Pairing a minibinder with an exposed strand

An exposed β-strand offers hydrogen bonds to almost any strand that lines up beside it. Recognizing one particular protein also means dealing with the side chains around that edge, and on UPF0102 protein D9V34_11730 those are a mixed lot: a greasy patch on a helix, scattered acids and a cluster of arginines. The structures and binding effects described here all come from computation, and none has been measured.

The target sequence: MTQRRGRYNNQRVGREGETIAAHFLRELGFTITRQNWRCQYGEVDIIARDRAGTLIFVEVKTRRSHGAGDPLEAITPLKLSRMNAVAQEWRRQHLFTGRIRLDAIGITLGIPGGPRIEHLRGVS

The starting minibinder, 68 residues long: PKVSAARLKEILAASPQVAEVRVDPLRGGWYRVTVRLKASPNASIKYESSNLRAVLEELERRDGVKLP

The two are predicted to dock like this:
């Protein structure tokens, strides 16, 4: 019964994390504009608007409790550059002139008390 | 008009909505501010910024954190 096959289903874990992140953002009063949007420069997990109308591009990183390190430590300078390129492409395609922000949400699964959520908000 | 890391911690620690605040210095005059609100014990909000005044303004505007 204790087969190790399938214990690293990264697609399922990522989708669960994105679902949790979207619900968390809605609880904060954000409106989800788009999920899993792709363009020539890459993809973004969640695009949302906060109550002030700022358009927020969110990368979701999900880990199990025995996984390595802080999930948000996986956000590298290269990843941030790609997120910015995706955000600028959205602005161009949708003629958006408002404020844009880049965020990350780290989800840790498999811990007592339910998922841990860490929301890294960009501020310039 | 600049808000120091020590002043930001003092302001947030005095807020009744805040359970925990941590400020970690980063390179280049940047900081990581971590806030845990009493209403959301399993969630933390993190800002990485060189402008701590803006962090306070975002917390007040978006999360209802009462500032003096």
């Amino acid at each position: 019964m204790t087969q190790r096959r399938g214990r690293y289903n990264n697609q399922r874990v990522g989708r669960e994390g994105e679902t949790i992140a979207a619900h968390f953002l809605r609880e904060l009063g954000f409106t989800i504009t788009r999920q899993n949007w792709r363009c020539q420069y890459g993809e973004v997990d969640i695009i949302a608007r906060d109550r002030a109308g700022t358009l927020i591009f969110v990368e979701v990183k999900t880990r199990r409790s025995h996984g390595a390190g802080d999930p948000l430590e996986a956000i590298t300078p290269l990843k941030l550059s790609r997120m910015n390129a995706v955000a600028q492409e959205w602005r161009r395609q949708h003629l958006f002139t408002g404020r844009i922000r880049l965020d990350a949400i780290g989800i840790t699964l498999g811990i007592p008390g339910g998922p841990r959520i860490e929301h890294l908000r960009g501020v310039s | 008009p600049k808000v120091s890391a020590a002043r930001l911690k003092e302001i947030l620690a005095a807020s009744p909505q805040v359970a925990e605040v941590r400020v970690d210095p980063l390179r280049g005059g940047w900081y990581r501010v971590t806030v845990r609100l009493k209403a959301s014990p399993n969630a933390s909000i993190k800002y990485e910024s060189s402008n701590l005044r803006a962090v306070l303004e975002e917390l007040e505007r978006r999360d209802g954190v009462k500032l003096p």

The binder lays its third strand along the target's edge, with Asn42, Ser44 and Lys46 making backbone hydrogen bonds to the target's Ile117, His119 and Arg121. Its second helix sits near the target's Asp50, Arg99, Arg101 and Arg121. Each variant is built from the best design so far, the incumbent, and compared with it.

D63Q removes the charge from the binder's Asp63, a second-helix residue that forms a salt bridge with the target's Arg121. If tested, this swap should come out about level with the starting design, which stays the incumbent. Gln63 still rests against the arginine, suggesting that a neutral polar contact can stand in for the ion pair.

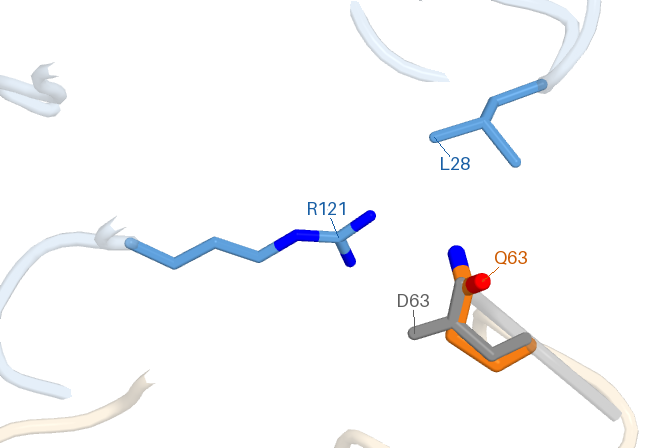
D63Q beside the target's Leu28 and Arg121, with the old side chain gray, the new one orange and target residues blue. In every panel, a dashed line is a polar contact in that particular model; the text goes by what most predictions agree on, which may be fewer bonds.

S40H replaces a binder loop serine that has no lasting contact with the target. In this variant, the binder's predicted hold is much stronger. His40 lies against the target's Phe24 and Glu27 and hydrogen-bonds to the latter, so its ring probably spans a gap that serine cannot. Elsewhere, the binder's Ala43 meets the target's Ile117, and its Glu58 pairs with the target's Arg99. S40H is carried forward.

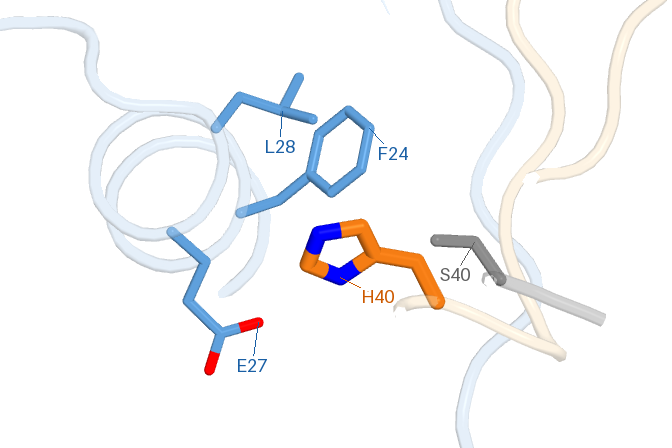
S40H with the target's Phe24, Glu27 and Leu28.

N42S shortens the binder's Asn42, a loop residue whose side chain hydrogen-bonds to the backbone of the target's Gly113. The variant is predicted to lose a great deal of affinity. Ser42 keeps the backbone pairing with the target's Ile117 but misses Gly113. The longer amide likely pins the loop where it enters the strand.

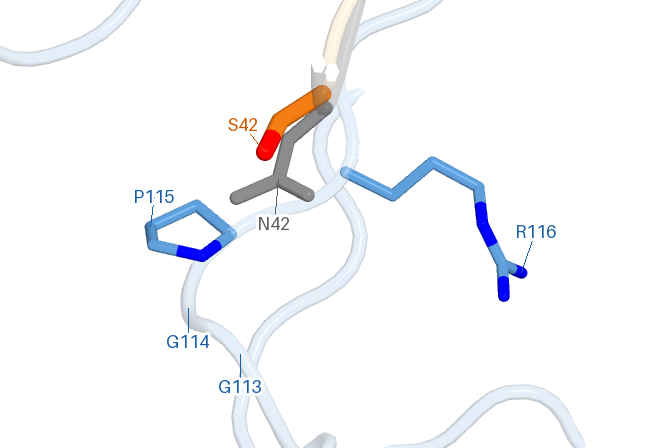
N42S beside the target's Gly113 through Arg116.

A43E puts an acid on the binder's pairing strand, where Ala43 nestles against the target's Phe24 and Ile117. Following this swap, the binder is expected to bind far less tightly. No reliable bound structure emerges, but a larger, charged group plausibly fits poorly in this snug, nonpolar spot.

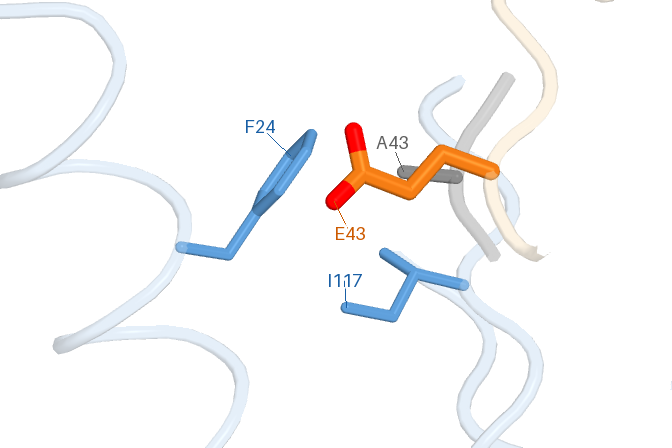
A43E with the target's Phe24 and Ile117.

D63F trades the binder's Asp63, partner of the target's Arg121, for an aromatic ring. In a test, it should fall far behind the incumbent. The modelling settles on no trustworthy arrangement. Since glutamine is tolerated here, the ring's bulk or greasiness is a likelier cause than the missing charge.

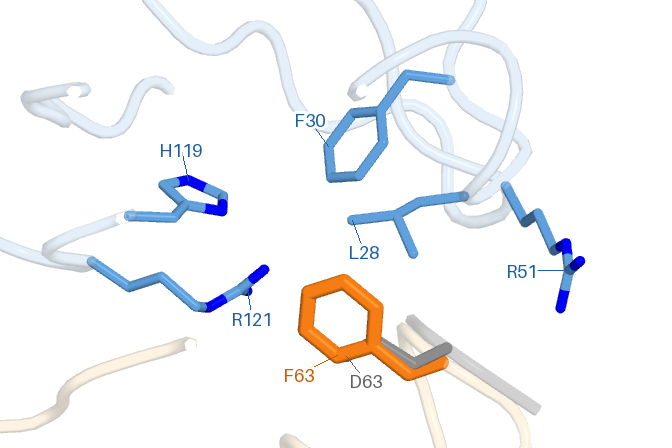
D63F among the target's Leu28, Phe30, Arg51, His119 and Arg121.

Y47N and E48F change neighbors on the binder's strand. Tyr47 leans on the target's Arg121 and hydrogen-bonds to it, while Glu48 only grazes the target's Leu120. With both swaps, the computed hold is much weaker, and the binder cannot be placed with confidence. Losing the tyrosine's grip is a reasonable suspect, though neither swap is examined alone.

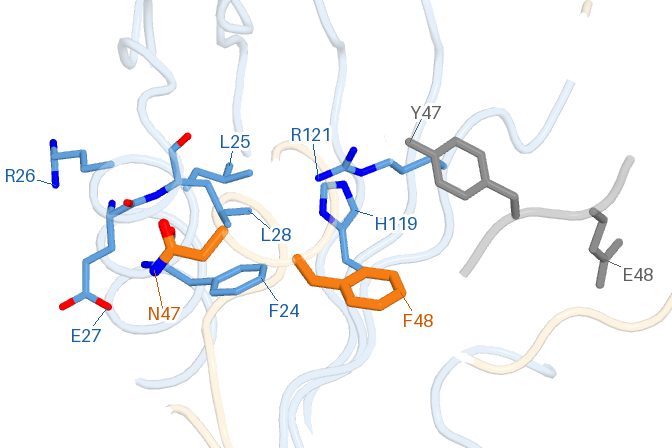
Y47N and E48F laid onto the earlier design's pose, with the target's Phe24 through Leu28, His119 and Arg121.

A43I enlarges the binder alanine facing the target's Phe24 and Ile117, and E58Q neutralizes the helix glutamate paired with the target's Arg99. This variant loses much of its predicted affinity. Ile43 touches the same partners, but Gln58 makes no stable contact and the binder's His40 stops lying against the target's Phe24 and Glu27. The binder's Ser44 and Lys46 pick up the target's Glu118 and Asp70, respectively, without making up the loss. Crowding, the broken salt bridge or both could be responsible.

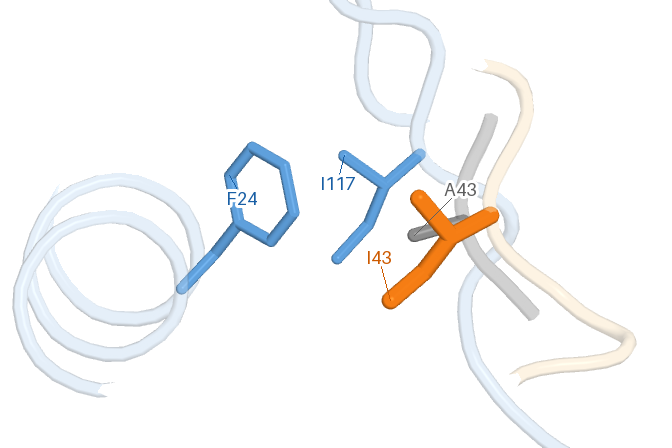
A43I with the target's Phe24 and Ile117.

A43R, on its own, brings a long, positive side chain to the same spot beside the target's Phe24 and Ile117. After this swap, binding is expected to be far looser. Arg43 touches Phe24 and forms a salt bridge with the target's Glu27, but the binder shifts. Its His40 loses its packing, and its Lys46 loses a salt bridge to the target's Glu118. Making room for arginine seems to cost more than the new ion pair returns.

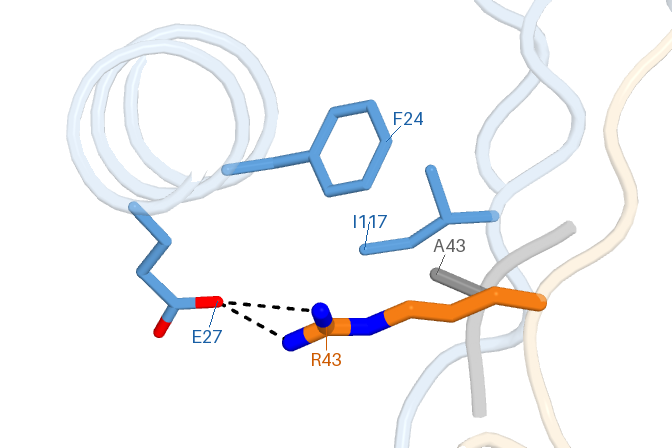
A43R with the target's Phe24, Glu27 and Ile117.

W30R replaces a tryptophan on the binder's second strand that has no regular target contact, while E58D shortens the acid paired with the target's Arg99. If tested, the pair should come out ahead, and both swaps join the incumbent. The binder's Arg30 stays off the interface, while its Asp58 now bridges the target's Arg101 and Arg121. The binder's Lys46 also pairs with the target's Asp70, and its Arg62 no longer sits near the target's Arg99. A better arrangement of charges may explain the gain, but neither swap can take sole credit.

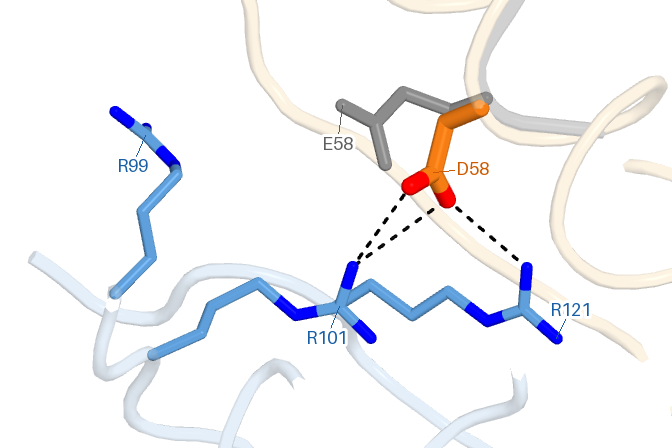
E58D with the target's Arg99, Arg101 and Arg121.

H40R replaces the binder histidine now resting on the target's Phe24, Glu27 and Leu28, and D63E lengthens the acid facing the target's Arg121. In this variant, the modelled hold is weaker. Glu63 keeps its salt bridge. Arg40 gains one with Glu27 but gives up the ring's packing, and the binder's Ala43 loses touch with the target's Ile117. The lost packing looks the likelier cause, though the swaps come together.

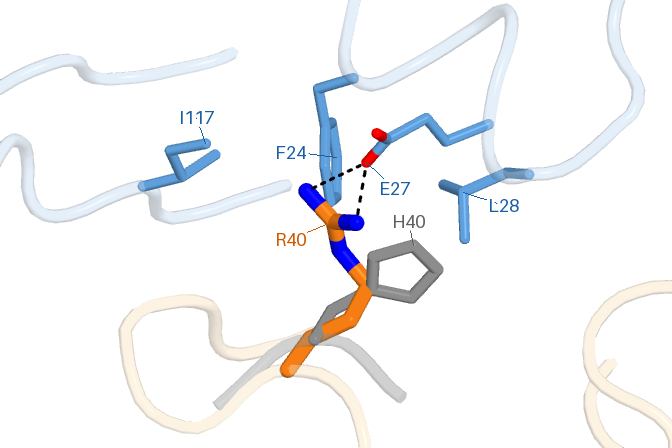
H40R with the target's Phe24, Glu27, Leu28 and Ile117.

S44K alters a binder strand residue that meets the target's Ile117 and His119 through its backbone. The variant roughly keeps its predicted affinity, so Ser44 stays. Lysine makes the same hydrogen bonds, which presumably depend little on the side chain.

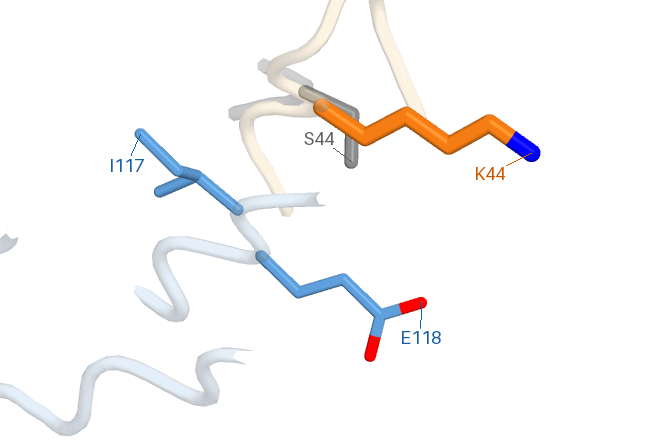
S44K with the target's Ile117 and Glu118.

I45M gives the binder's strand a more flexible side chain where Ile45 presses on the target's Arg121. Following the swap, it is predicted to bind about as tightly as the incumbent, which is retained. Met45 also reaches the target's Phe24 and Leu28, and the contacts do not explain why that brings no gain.

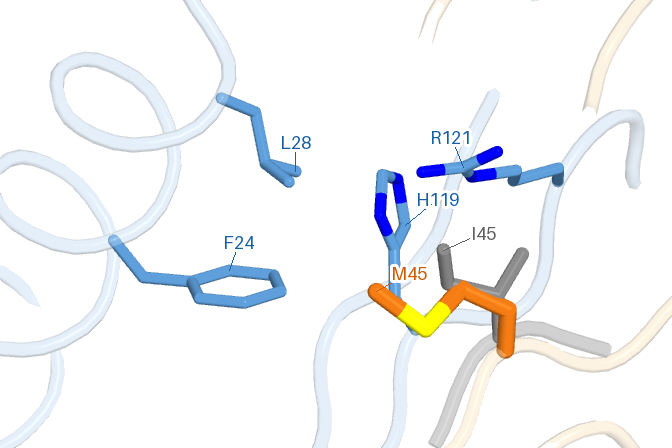
I45M with the target's Phe24, Leu28, His119 and Arg121.

D58Y and D63Y replace two acids on the binder's helix. Both pair with the target's Arg121, and Asp58 also reaches the target's Arg101. Put to a test, this variant should trail the incumbent by a long way. There is no dependable complex to inspect, but bulky, neutral rings probably suit the arginine cluster poorly in both shape and charge.

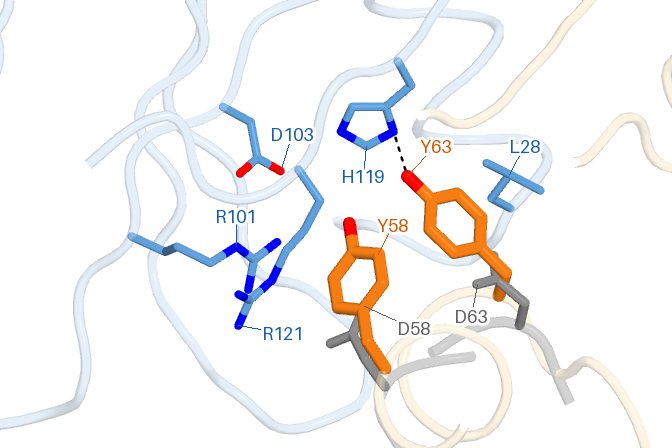
D58Y and D63Y with the target's Leu28, Arg101, Asp103, His119 and Arg121.

H40N shrinks the binder residue covering the target's Phe24, Glu27 and Leu28. Alongside it, R62L removes a helix arginine that pairs with the target's Asp50 but lies near the target's positive Arg101. The predicted hold is essentially unchanged, and neither swap is kept. Asn40 only brushes the target, Leu62 finds no steady partner, and the binder's Lys46 and Asp63 lose salt bridges to the target's Asp70 and Arg121. Relief from charge repulsion might offset these losses.

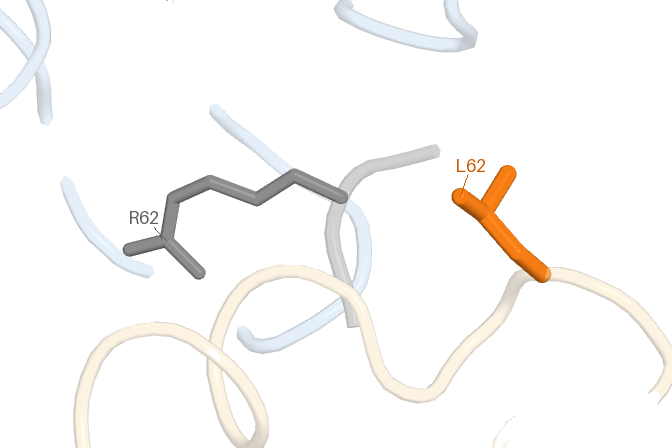
R62L with the old binder laid onto the new pose and no target residue close enough to draw.

R61V changes a binder helix arginine that has no persistent contact with the target. The variant is computed to keep about the same affinity and is set aside. Valine makes no lasting contact either, so the interface probably has little to respond to.

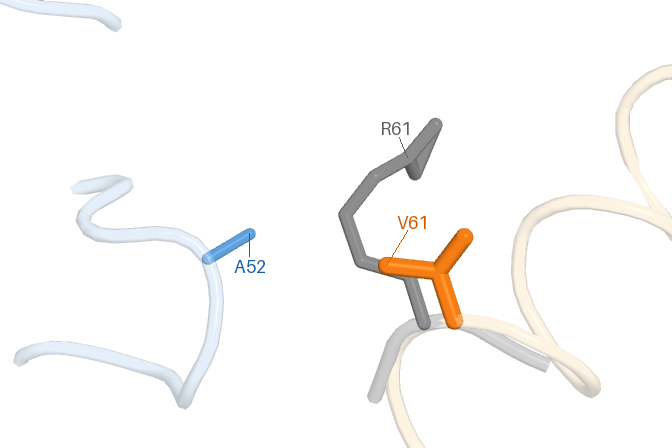
R61V near the target's Ala52.

K46F replaces the binder strand lysine that pairs with the target's Asp70 and Glu118 and lies on its Leu120. D58E lengthens the binder acid bridging the target's Arg101 and Arg121. After both swaps, binding is expected to be about as tight as before, leaving the incumbent in place. Phe46 keeps the backbone bonds and covers Glu118 and Leu120, while Glu58 pairs with the target's Arg99 and Arg101. The binder's Arg62 now touches the target's Ala52 and nears Arg99. Packing may substitute for the lost salt bridges, or the two swaps may cancel.

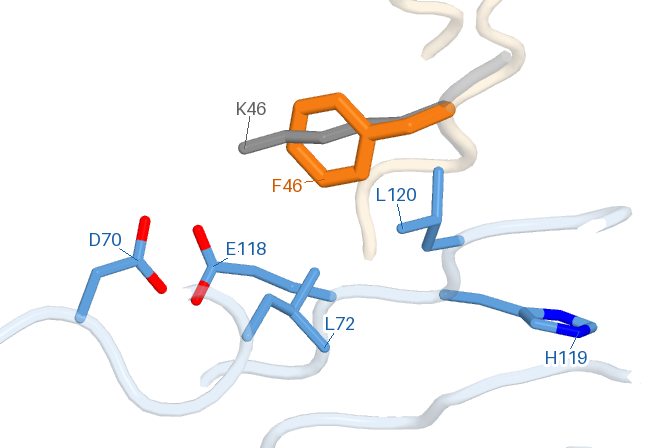
K46F with the target's Asp70, Leu72, Glu118, His119 and Leu120.

A43Q puts a longer, polar side chain where the binder's Ala43 meets the target's Phe24 and Ile117, and Y47M replaces the binder tyrosine that rests on and hydrogen-bonds to the target's Arg121. If tested, this variant should come out far behind the incumbent. Gln43 keeps both partners, but Met47 only skims the target's Leu120 and Arg121, and the binder's Asp58 loses its salt bridges to the target's Arg101 and Arg121. Extra bulk at position 43 and the missing tyrosine are both plausible causes, and this variant cannot separate them.

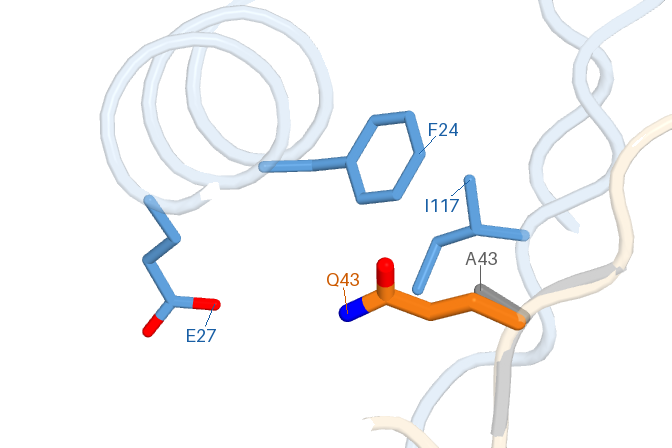
A43Q with the target's Phe24, Glu27 and Ile117.

R62V puts a small, branched side chain in place of the binder's Arg62, which pairs with the target's Asp50 while sitting close to the target's Arg101. In this variant, the binder's predicted hold is stronger, and the swap is kept. Val62 tucks against the target's Phe30 and Asp50. The binder's Asp58 loses its bridge to Arg101 and sits near the like-charged Asp50, but compact packing and one less positive charge among the arginines apparently outweigh that.

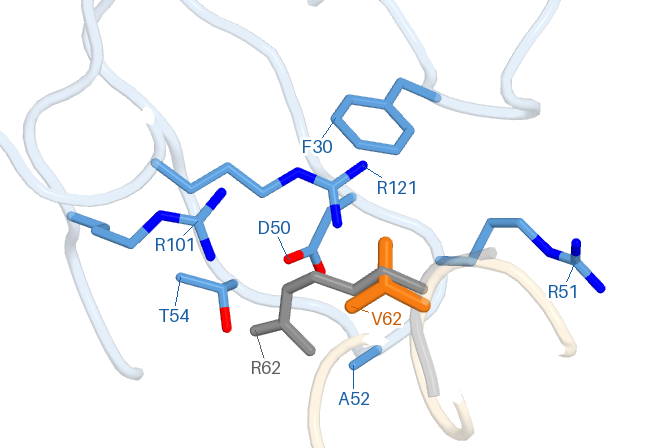
R62V with the target's Phe30, Asp50, Arg101 and Arg121.

The best design overall carries W30R, S40H, E58D and R62V. It is predicted to bind far better than the starting minibinder, and its interface is modelled with confidence.

Its sequence: PKVSAARLKEILAASPQVAEVRVDPLRGGRYRVTVRLKAHPNASIKYESSNLRAVLEDLERVDGVKLP

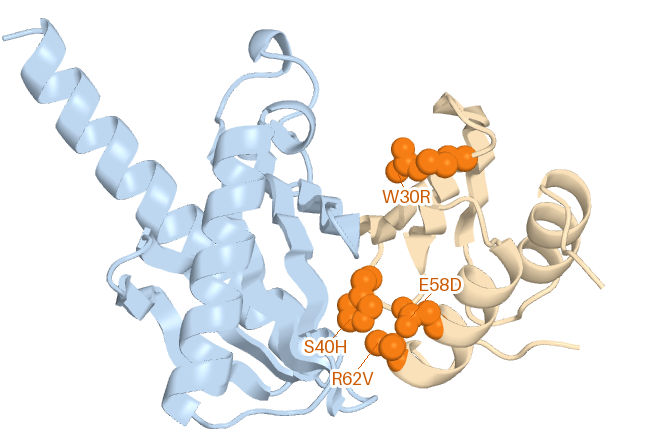
The whole final complex, with the target pale blue, the binder pale orange and the side chains that differ from the start as orange spheres.

For this target, the predictions favor a binder that pairs its backbone with the exposed strand through positions 42, 44 and 46. At one end, they favor histidine at binder position 40 to cover the target's Phe24, Glu27 and Leu28, asparagine at 42 to reach the target's Gly113 backbone, and alanine at 43, where every variant with a larger residue fares far worse. Binder positions 44 to 46 seem more forgiving.

At the other end, the predictions favor surrounding the target's Arg121 with the binder's Tyr47, an acid at 58 and an acidic or polar residue at 63, although the evidence for 47 and 58 comes only from paired swaps. Binder position 62 does best with a compact, nonpolar valine against the target's Phe30. The choices to avoid appear to be serine at 42, bulk at 43, aromatic rings in place of the helix acids, and arginines that gain a salt bridge at the cost of close packing.